# Substitutions in a nanobody modelled against PqqD

The target was pyrroloquinoline quinone biosynthesis peptide chaperone PqqD from Chthoniobacterales.

Target sequence: MPNTEINPQSRPALAPKVRLQTDQVTGKTVLLYPEGLLQLNSTAQAVVSRCDGKISVDDILCSLGEEYEVGVETLRSDVSEIFSELHQRRLLVFNL

Starting nanobody, numbered sequentially along the chain: QVQLVESGGGLVQPGGRLRLSCAASGFTGPIYEFQWYRQSPGTERELVAAIDPLIGRTDYGDSVKGRFTISRDNAKTTVYLEMNSLKPEDTATYYCSAFRIFERYWGRGTQVTVSS

Backbone model:
Amino acid sequence: MPNTEINPQSRPALAPKVRLQTDQVTGKTVLLYPEGLLQLNSTAQAVVSRCDGKISVDDILCSLGEEYEVGVETLRSDVSEIFSELHQRRLLVFNL
Amino acid sequence: QVQLVESGGGLVQPGGRLRLSCAASGFTGPIYEFQWYRQSPGTERELVAAIDPLIGRTDYGDSVKGRFTISRDNAKTTVYLEMNSLKPEDTATYYCSAFRIFERYWGRGTQVTVSS
């Protein structure tokens, strides 16, 4: 229970040697890591682009809500799923 | 498992209209971006339209912009492609795709033929 929840005060960042980059051949945004790459869907890309290690999960939700005119509580469940999936793959870290 | 089933394809005259449907089932809850692609023999699949599940934004390929509209129902389990002012160049197999975070799923496709 405690270890499966993302702390809303934590500051997500790309894990070491992981980069967010636009693929120049396709124009698509990808996560690059030593073993390969993953293309992100549009929502996941919007979330990950805000993962700079400097703002909290709650700040990211507010920023997304403002830009896309969506309520923060509407976003929370979906964004938490994105964080959980990328954390499990060791593509994001969550610092306090 | 996600299952995508396209319908609504057929033969239509130039200038005509068609509505494609994509029934999506087997969801286990996470975010899916829905897309329509098309492919003619001897070509690569090209993006026709996309609808973002969370932020509601739509995108269109340049060749269909202003003529095609992607939408989804309130339950977000069916995605539509409204095709207006159809041209012979729109003849292709149309594929529905679901793109969950970093995983992509494909339907089997439906044929659209625009011919006199």

All structures and binding effects described here were computed, not measured in a laboratory.

## CDR3 and the target's Gln39–Asn41 loop

In step 1, the model indicated that p.Phe99Trp/p.Arg100Gln greatly weakened the interface. Binder Phe99 had rested against target Gln39, Leu40 and Asn41, while binder Arg100 formed salt bridges with target Glu81 and Glu85. Glutamine cannot supply that charge, but the variant could not be placed reliably, and neither substitution could be singled out.

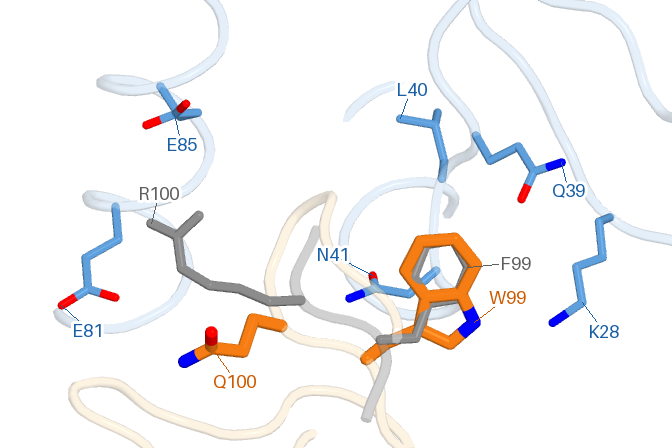
p.Phe99Trp/p.Arg100Gln near target Gln39–Asn41, Glu81 and Glu85, with old side chains gray, new ones orange and target residues blue. These views use one predicted model apiece and draw its polar contacts as dashes; the text counts only contacts that most of the models share.

Step 2 introduced p.Phe99Tyr/p.Arg104Ser, and the binder's predicted hold was looser. Tyrosine added a hydroxyl to the ring beside the target loop, and serine replaced an arginine that had only grazed target Gln39. No dependable pose emerged to explain the loss.

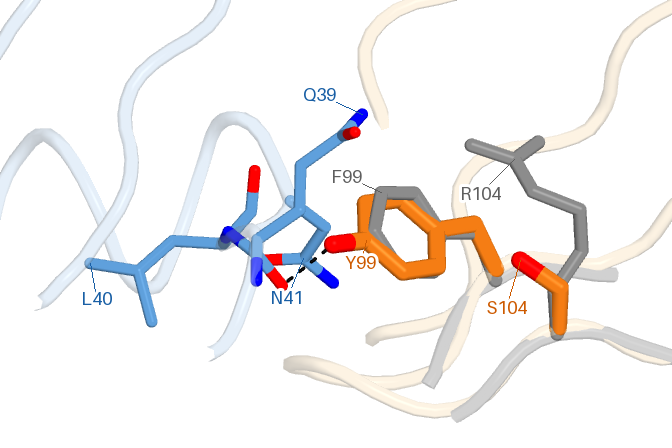
p.Phe99Tyr/p.Arg104Ser beside target Gln39, Leu40 and Asn41.

With p.Glu33Tyr/p.Leu54Met/p.Ile101Thr in step 3, the modelled interaction was severely undermined. Binder Glu33 had hydrogen-bonded to target Ser42, binder Leu54 had touched target Thr43, Leu75 and Asp78, and binder Ile101 had lain against target Ile82 and Glu85. With three contact sites altered and the pose uncertain, the cause remained open.

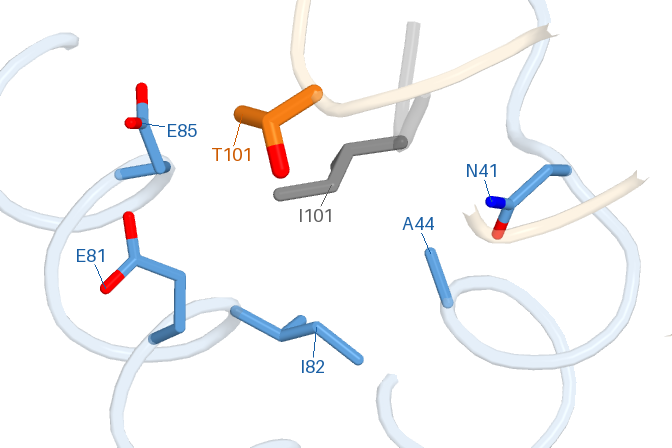
p.Ile101Thr, laid onto the earlier design's pose, near target Asn41, Ile82 and Glu85.

In step 4, p.Phe99Thr alone produced much weaker predicted binding and no trustworthy complex. A small, polar side chain presumably could not cover the target loop as the aromatic ring had.

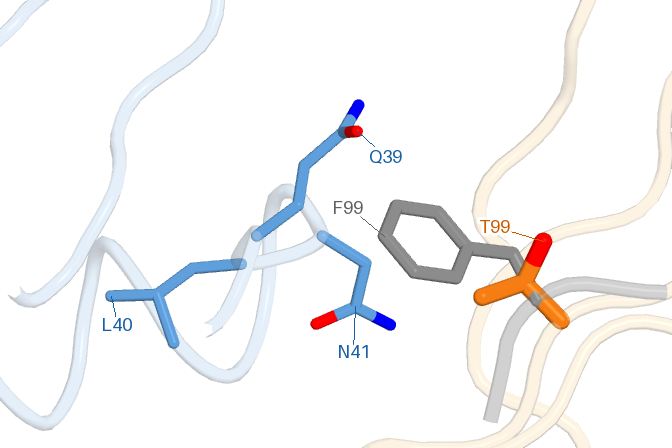
p.Phe99Thr beside target Gln39, Leu40 and Asn41.

According to the model, p.Asp52His/p.Phe99Leu/p.Arg104His sharply weakened the interface in step 5. It removed both the binder's ring at position 99 and its Asp52 carboxylate, which had hydrogen-bonded to target Thr43. The variant's placement was too uncertain to separate the three effects.

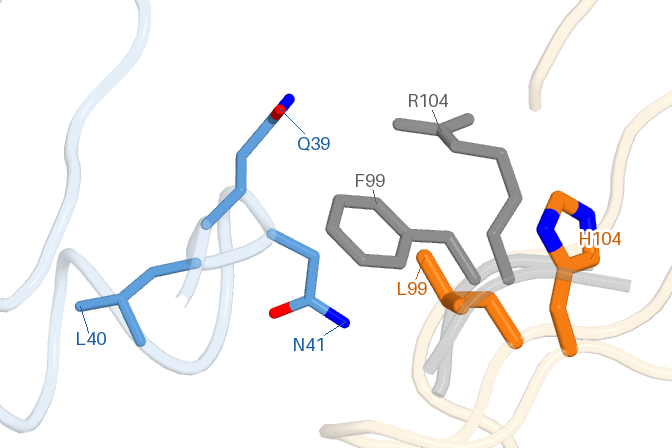
p.Phe99Leu/p.Arg104His beside target Gln39, Leu40 and Asn41.

## The target's Asp78–Arg89 helical face

Step 6 tested p.Arg100Phe, and the predicted hold became far looser. No convincing pose was found, plausibly because a neutral ring could not replace the salt bridges to target Glu81 and Glu85.

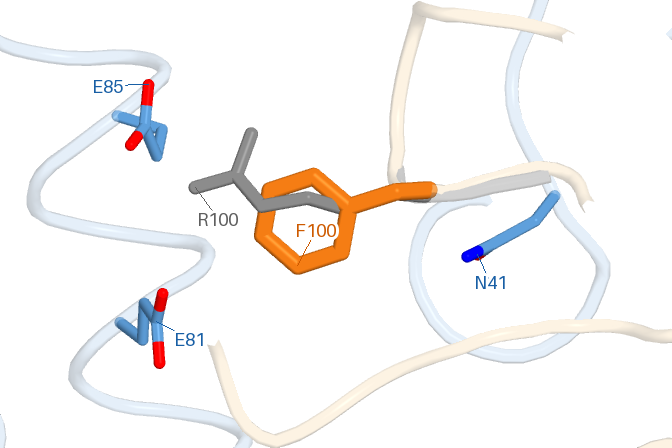
p.Arg100Phe near target Asn41, Glu81 and Glu85.

Owing to p.Arg100Asn in step 7, the computed interaction was heavily undermined, again without a settled pose. Polarity alone was evidently insufficient. All three replacements of binder Arg100 lacked its positive charge and reach, suggesting that the target's glutamates favored those properties.

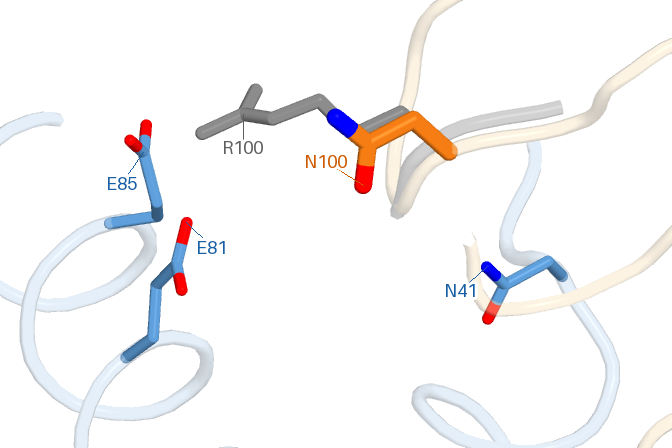
p.Arg100Asn near target Asn41, Glu81 and Glu85.

What p.Ile31Trp/p.Phe102Met produced in step 8 was weaker predicted binding. Binder Trp31 gained hydrogen bonds to target Asn41 and Asp78 but lost isoleucine's contact with target Ile82. Binder Met102 retained phenylalanine's partners, target Leu38, Glu85, Leu86 and Arg89, and added Leu40. These contacts did not readily explain the decline, and the starting nanobody remained the working design.

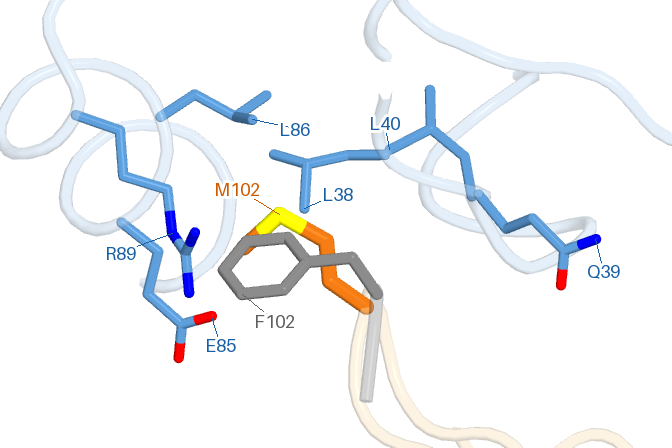
p.Phe102Met among target Leu38, Leu40, Glu85, Leu86 and Arg89.

## CDR1 and CDR2 around target Thr43 and Asp78

In step 9, the model indicated that p.Asp52Ile greatly strengthened the interface. Binder Asp52 had hydrogen-bonded to the backbone and side chain of target Thr43. Isoleucine instead settled against target Ser42, and binder Glu33 took over both Thr43 bonds. Two carboxylates crowded at one site may have been unfavorable, with one sufficient to satisfy it. This variant became the working design.

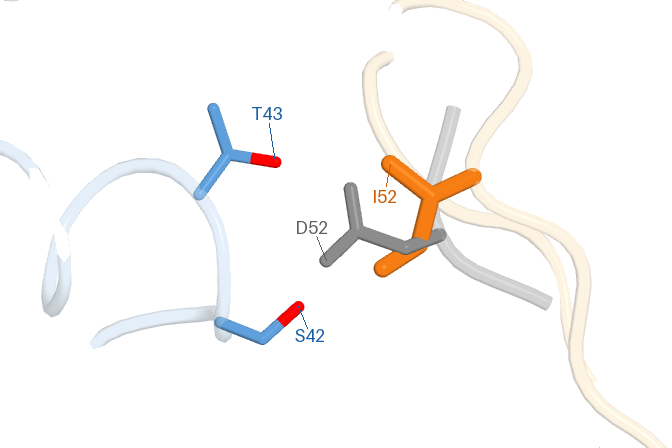
p.Asp52Ile beside target Ser42 and Thr43.

Step 10 brought p.Pro30Lys/p.Arg104Gln, and the predicted hold was neither appreciably tighter nor looser. Binder Lys30 exchanged proline's contact with target Glu81 for a salt bridge to target Asp78, and binder Gln104 hydrogen-bonded to target Gln39. Losses elsewhere, including the bridge from binder Arg100 to target Glu85, may have offset these gains. The pair was not retained.

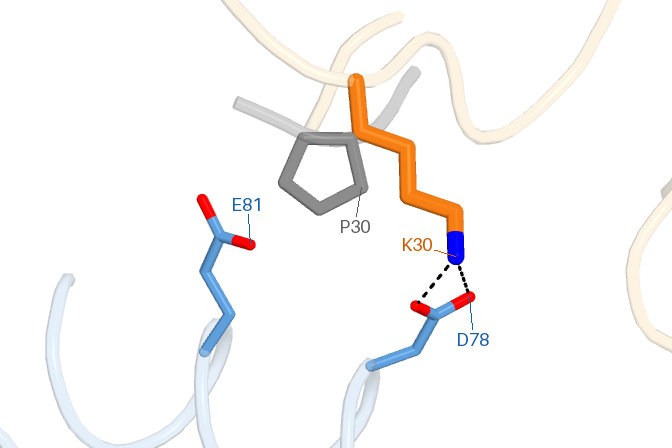
p.Pro30Lys near target Asp78 and Glu81.

With p.Tyr32Ile/p.Glu33Thr/p.Ile101Leu in step 11, the modelled interaction was badly undermined, and the binder could not be positioned with confidence. Binder Tyr32 and Ile101 had both touched target Ile82, while binder Glu33 had bonded to target Ser42 and Thr43. Threonine may have been too short to keep those bonds, although its effect was not isolated.

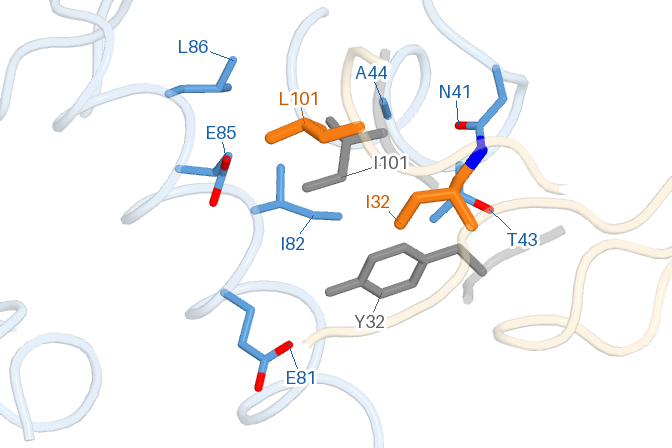
p.Tyr32Ile/p.Ile101Leu near target Asn41, Thr43, Glu81, Ile82 and Glu85.

In step 12, p.Tyr32Phe/p.Leu54Ser/p.Phe99Trp produced tighter predicted binding. Binder Phe32 gave up tyrosine's hydrogen bond to the target Asp78 backbone but lay against target Asp78, Glu81 and Ile82. Binder Ser54 traded leucine's packing for a hydrogen bond to target Asp78, perhaps making room for binder Ile55, which now reached target Thr74 and Leu75. Binder Trp99 still covered the target loop, suggesting that tryptophan had not been the main problem in step 1. All three were carried forward, with no individual credit assignable.

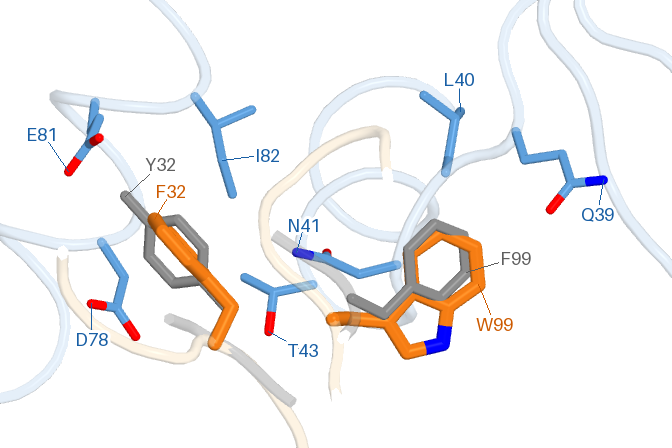
p.Tyr32Phe/p.Phe99Trp near target Gln39–Asn41, Asp78, Glu81 and Ile82.

## The target's Tyr68–Glu81 surface

The model found that p.Pro30Lys/p.Pro53Leu strengthened the interface in step 13. Where proline had scarcely reached target Glu81, binder Lys30 formed salt bridges with target Asp78 and Glu81 and a hydrogen bond to Ser77. Binder position 53 made no consistent contact before or after. Charge pairing was a plausible cause, but lysine had brought no net gain in step 10, so Leu53 or the altered background may also have mattered. Both substitutions entered the working design.

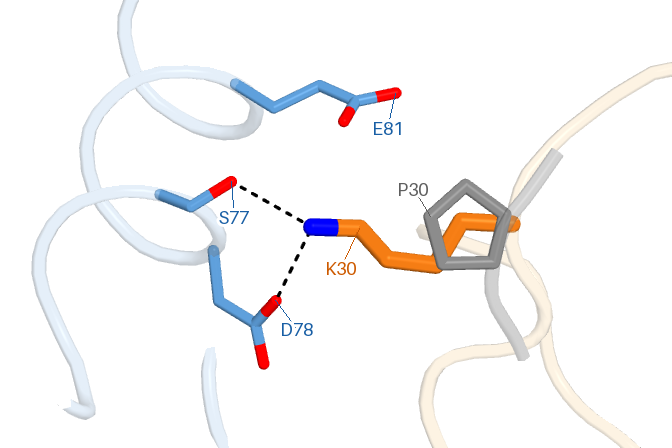
p.Pro30Lys near target Ser77, Asp78 and Glu81.

Step 14 applied p.Ile55Leu/p.Trp99Phe, and the predicted hold was looser. Binder Leu55 kept target Tyr68 and gained Thr43, but lost Val70, Thr74 and Leu75. Binder Lys30 also lost target Ser77 and Glu81. Since binder Phe99 touched the same residues as tryptophan, a poorer fit of leucine's differently branched side chain was one possible explanation.

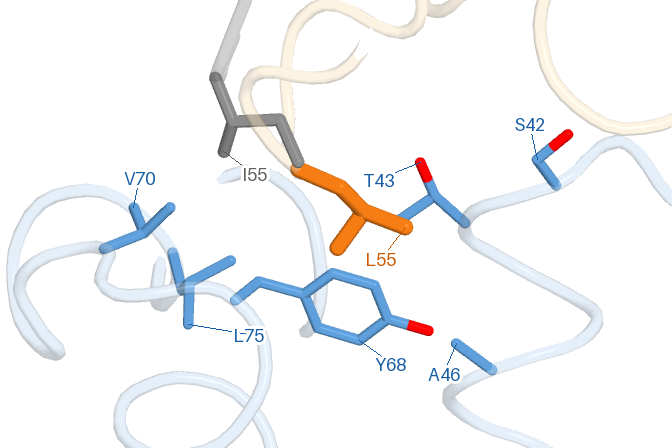
p.Ile55Leu near target Thr43, Tyr68, Val70 and Leu75, with the old binder laid onto the new pose.

After p.Phe32Tyr in step 15, the computed interaction was essentially undisturbed. The restored hydroxyl bonded to target Glu81, while binder Arg100 lost its bridge to that residue and binder Lys30 its bond to target Ser77. The exchange appeared roughly even, and phenylalanine was kept.

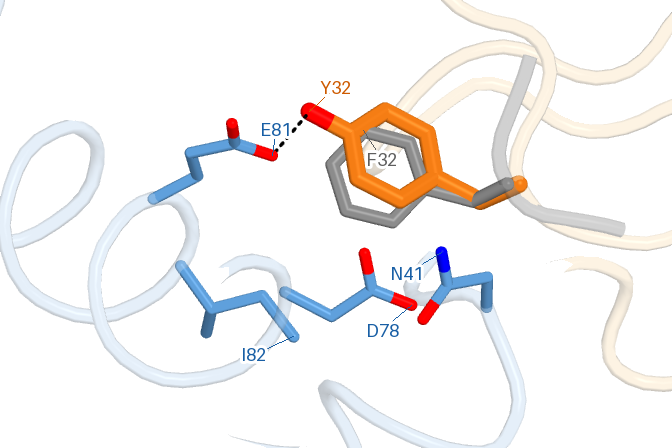
p.Phe32Tyr near target Asp78, Glu81 and Ile82.

What p.Lys30Tyr/p.Arg57Lys produced in step 16 was weaker predicted binding. Binder Tyr30 touched and hydrogen-bonded to target Asp78 but could form neither of lysine's salt bridges. Binder Lys57 lay against target Tyr68, as arginine had. The lost charge seemed the likelier cause, though the two were not separated.

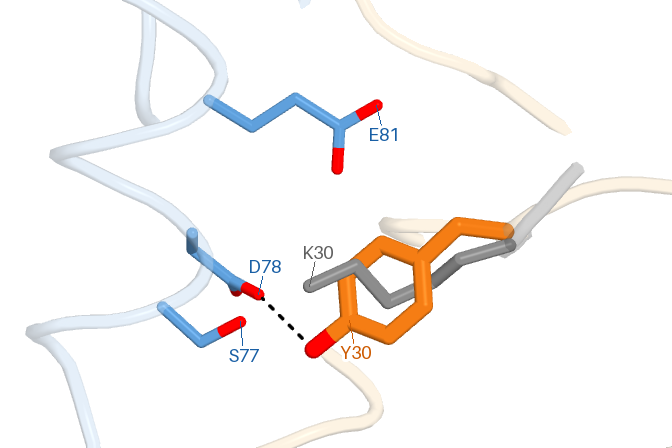
p.Lys30Tyr near target Ser77, Asp78 and Glu81.

In step 17, the model indicated that p.Phe32Arg/p.Trp99Leu greatly weakened the interface. Binder Arg32 bridged to target Asp78 and Glu81, but binder Lys30 lost those same partners, so the added charge apparently only displaced an existing one. Binder Leu99 reached target Asn41 but no longer Gln39 or Leu40. Losing either aromatic ring could have contributed.

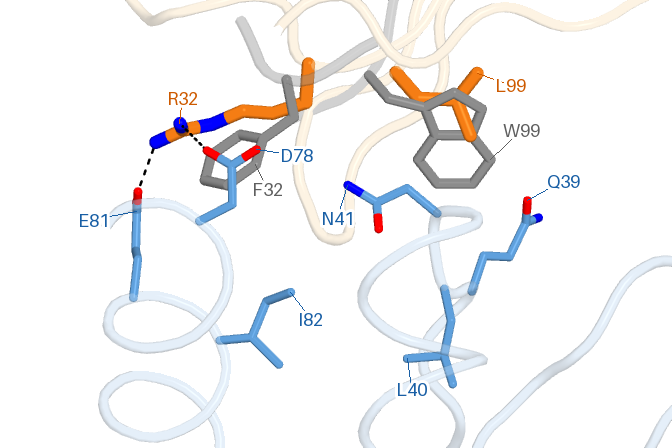
p.Phe32Arg/p.Trp99Leu near target Gln39–Asn41, Asp78 and Glu81.

## The interface as a whole

The best design was that of step 13, carrying p.Pro30Lys/p.Tyr32Phe/p.Asp52Ile/p.Pro53Leu/p.Leu54Ser/p.Phe99Trp. Its complex was modelled with confidence, and it was predicted to bind far better than the starting nanobody.

Final sequence: QVQLVESGGGLVQPGGRLRLSCAASGFTGKIFEFQWYRQSPGTERELVAAIILSIGRTDYGDSVKGRFTISRDNAKTTVYLEMNSLKPEDTATYYCSAWRIFERYWGRGTQVTVSS

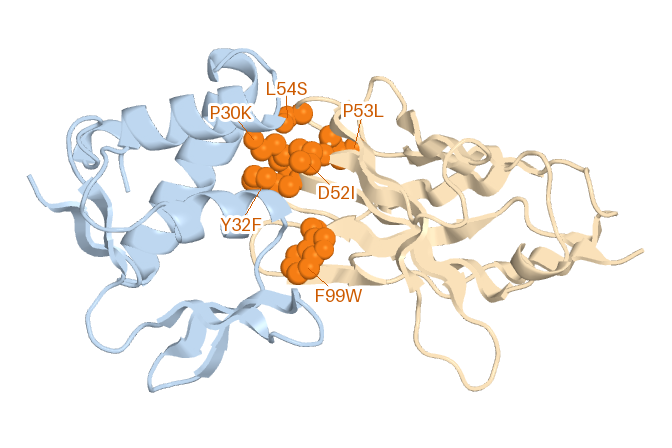
The whole final complex, with the target pale blue, the binder pale orange and side chains that differ from the start as orange spheres.

The predictions favored long, positive side chains at binder positions 100 and 30, facing the target's acidic helix around Asp78 and Glu81, with phenylalanine or tyrosine at 32. Against the target's Gln39–Asn41 loop, they favored tryptophan or phenylalanine at binder position 99. At target Ser42 and Thr43, they preferred a single carboxylate, binder Glu33, with isoleucine at 52, which finally rested on target Tyr68.

Support for the remaining binder positions came only from combined substitutions. It pointed to a small hydrogen-bond donor at 54 for target Asp78, isoleucine at 55 for the target's Tyr68–Leu75 patch, and hydrophobic Ile101 and Phe102 against target Ile82, Leu86 and Leu38.

The predictions argued against neutral residues at binder position 100, small or aliphatic ones at 99, aspartate at 52 beside Glu33 and, less certainly, an arginine at 32 competing for acids that were already paired.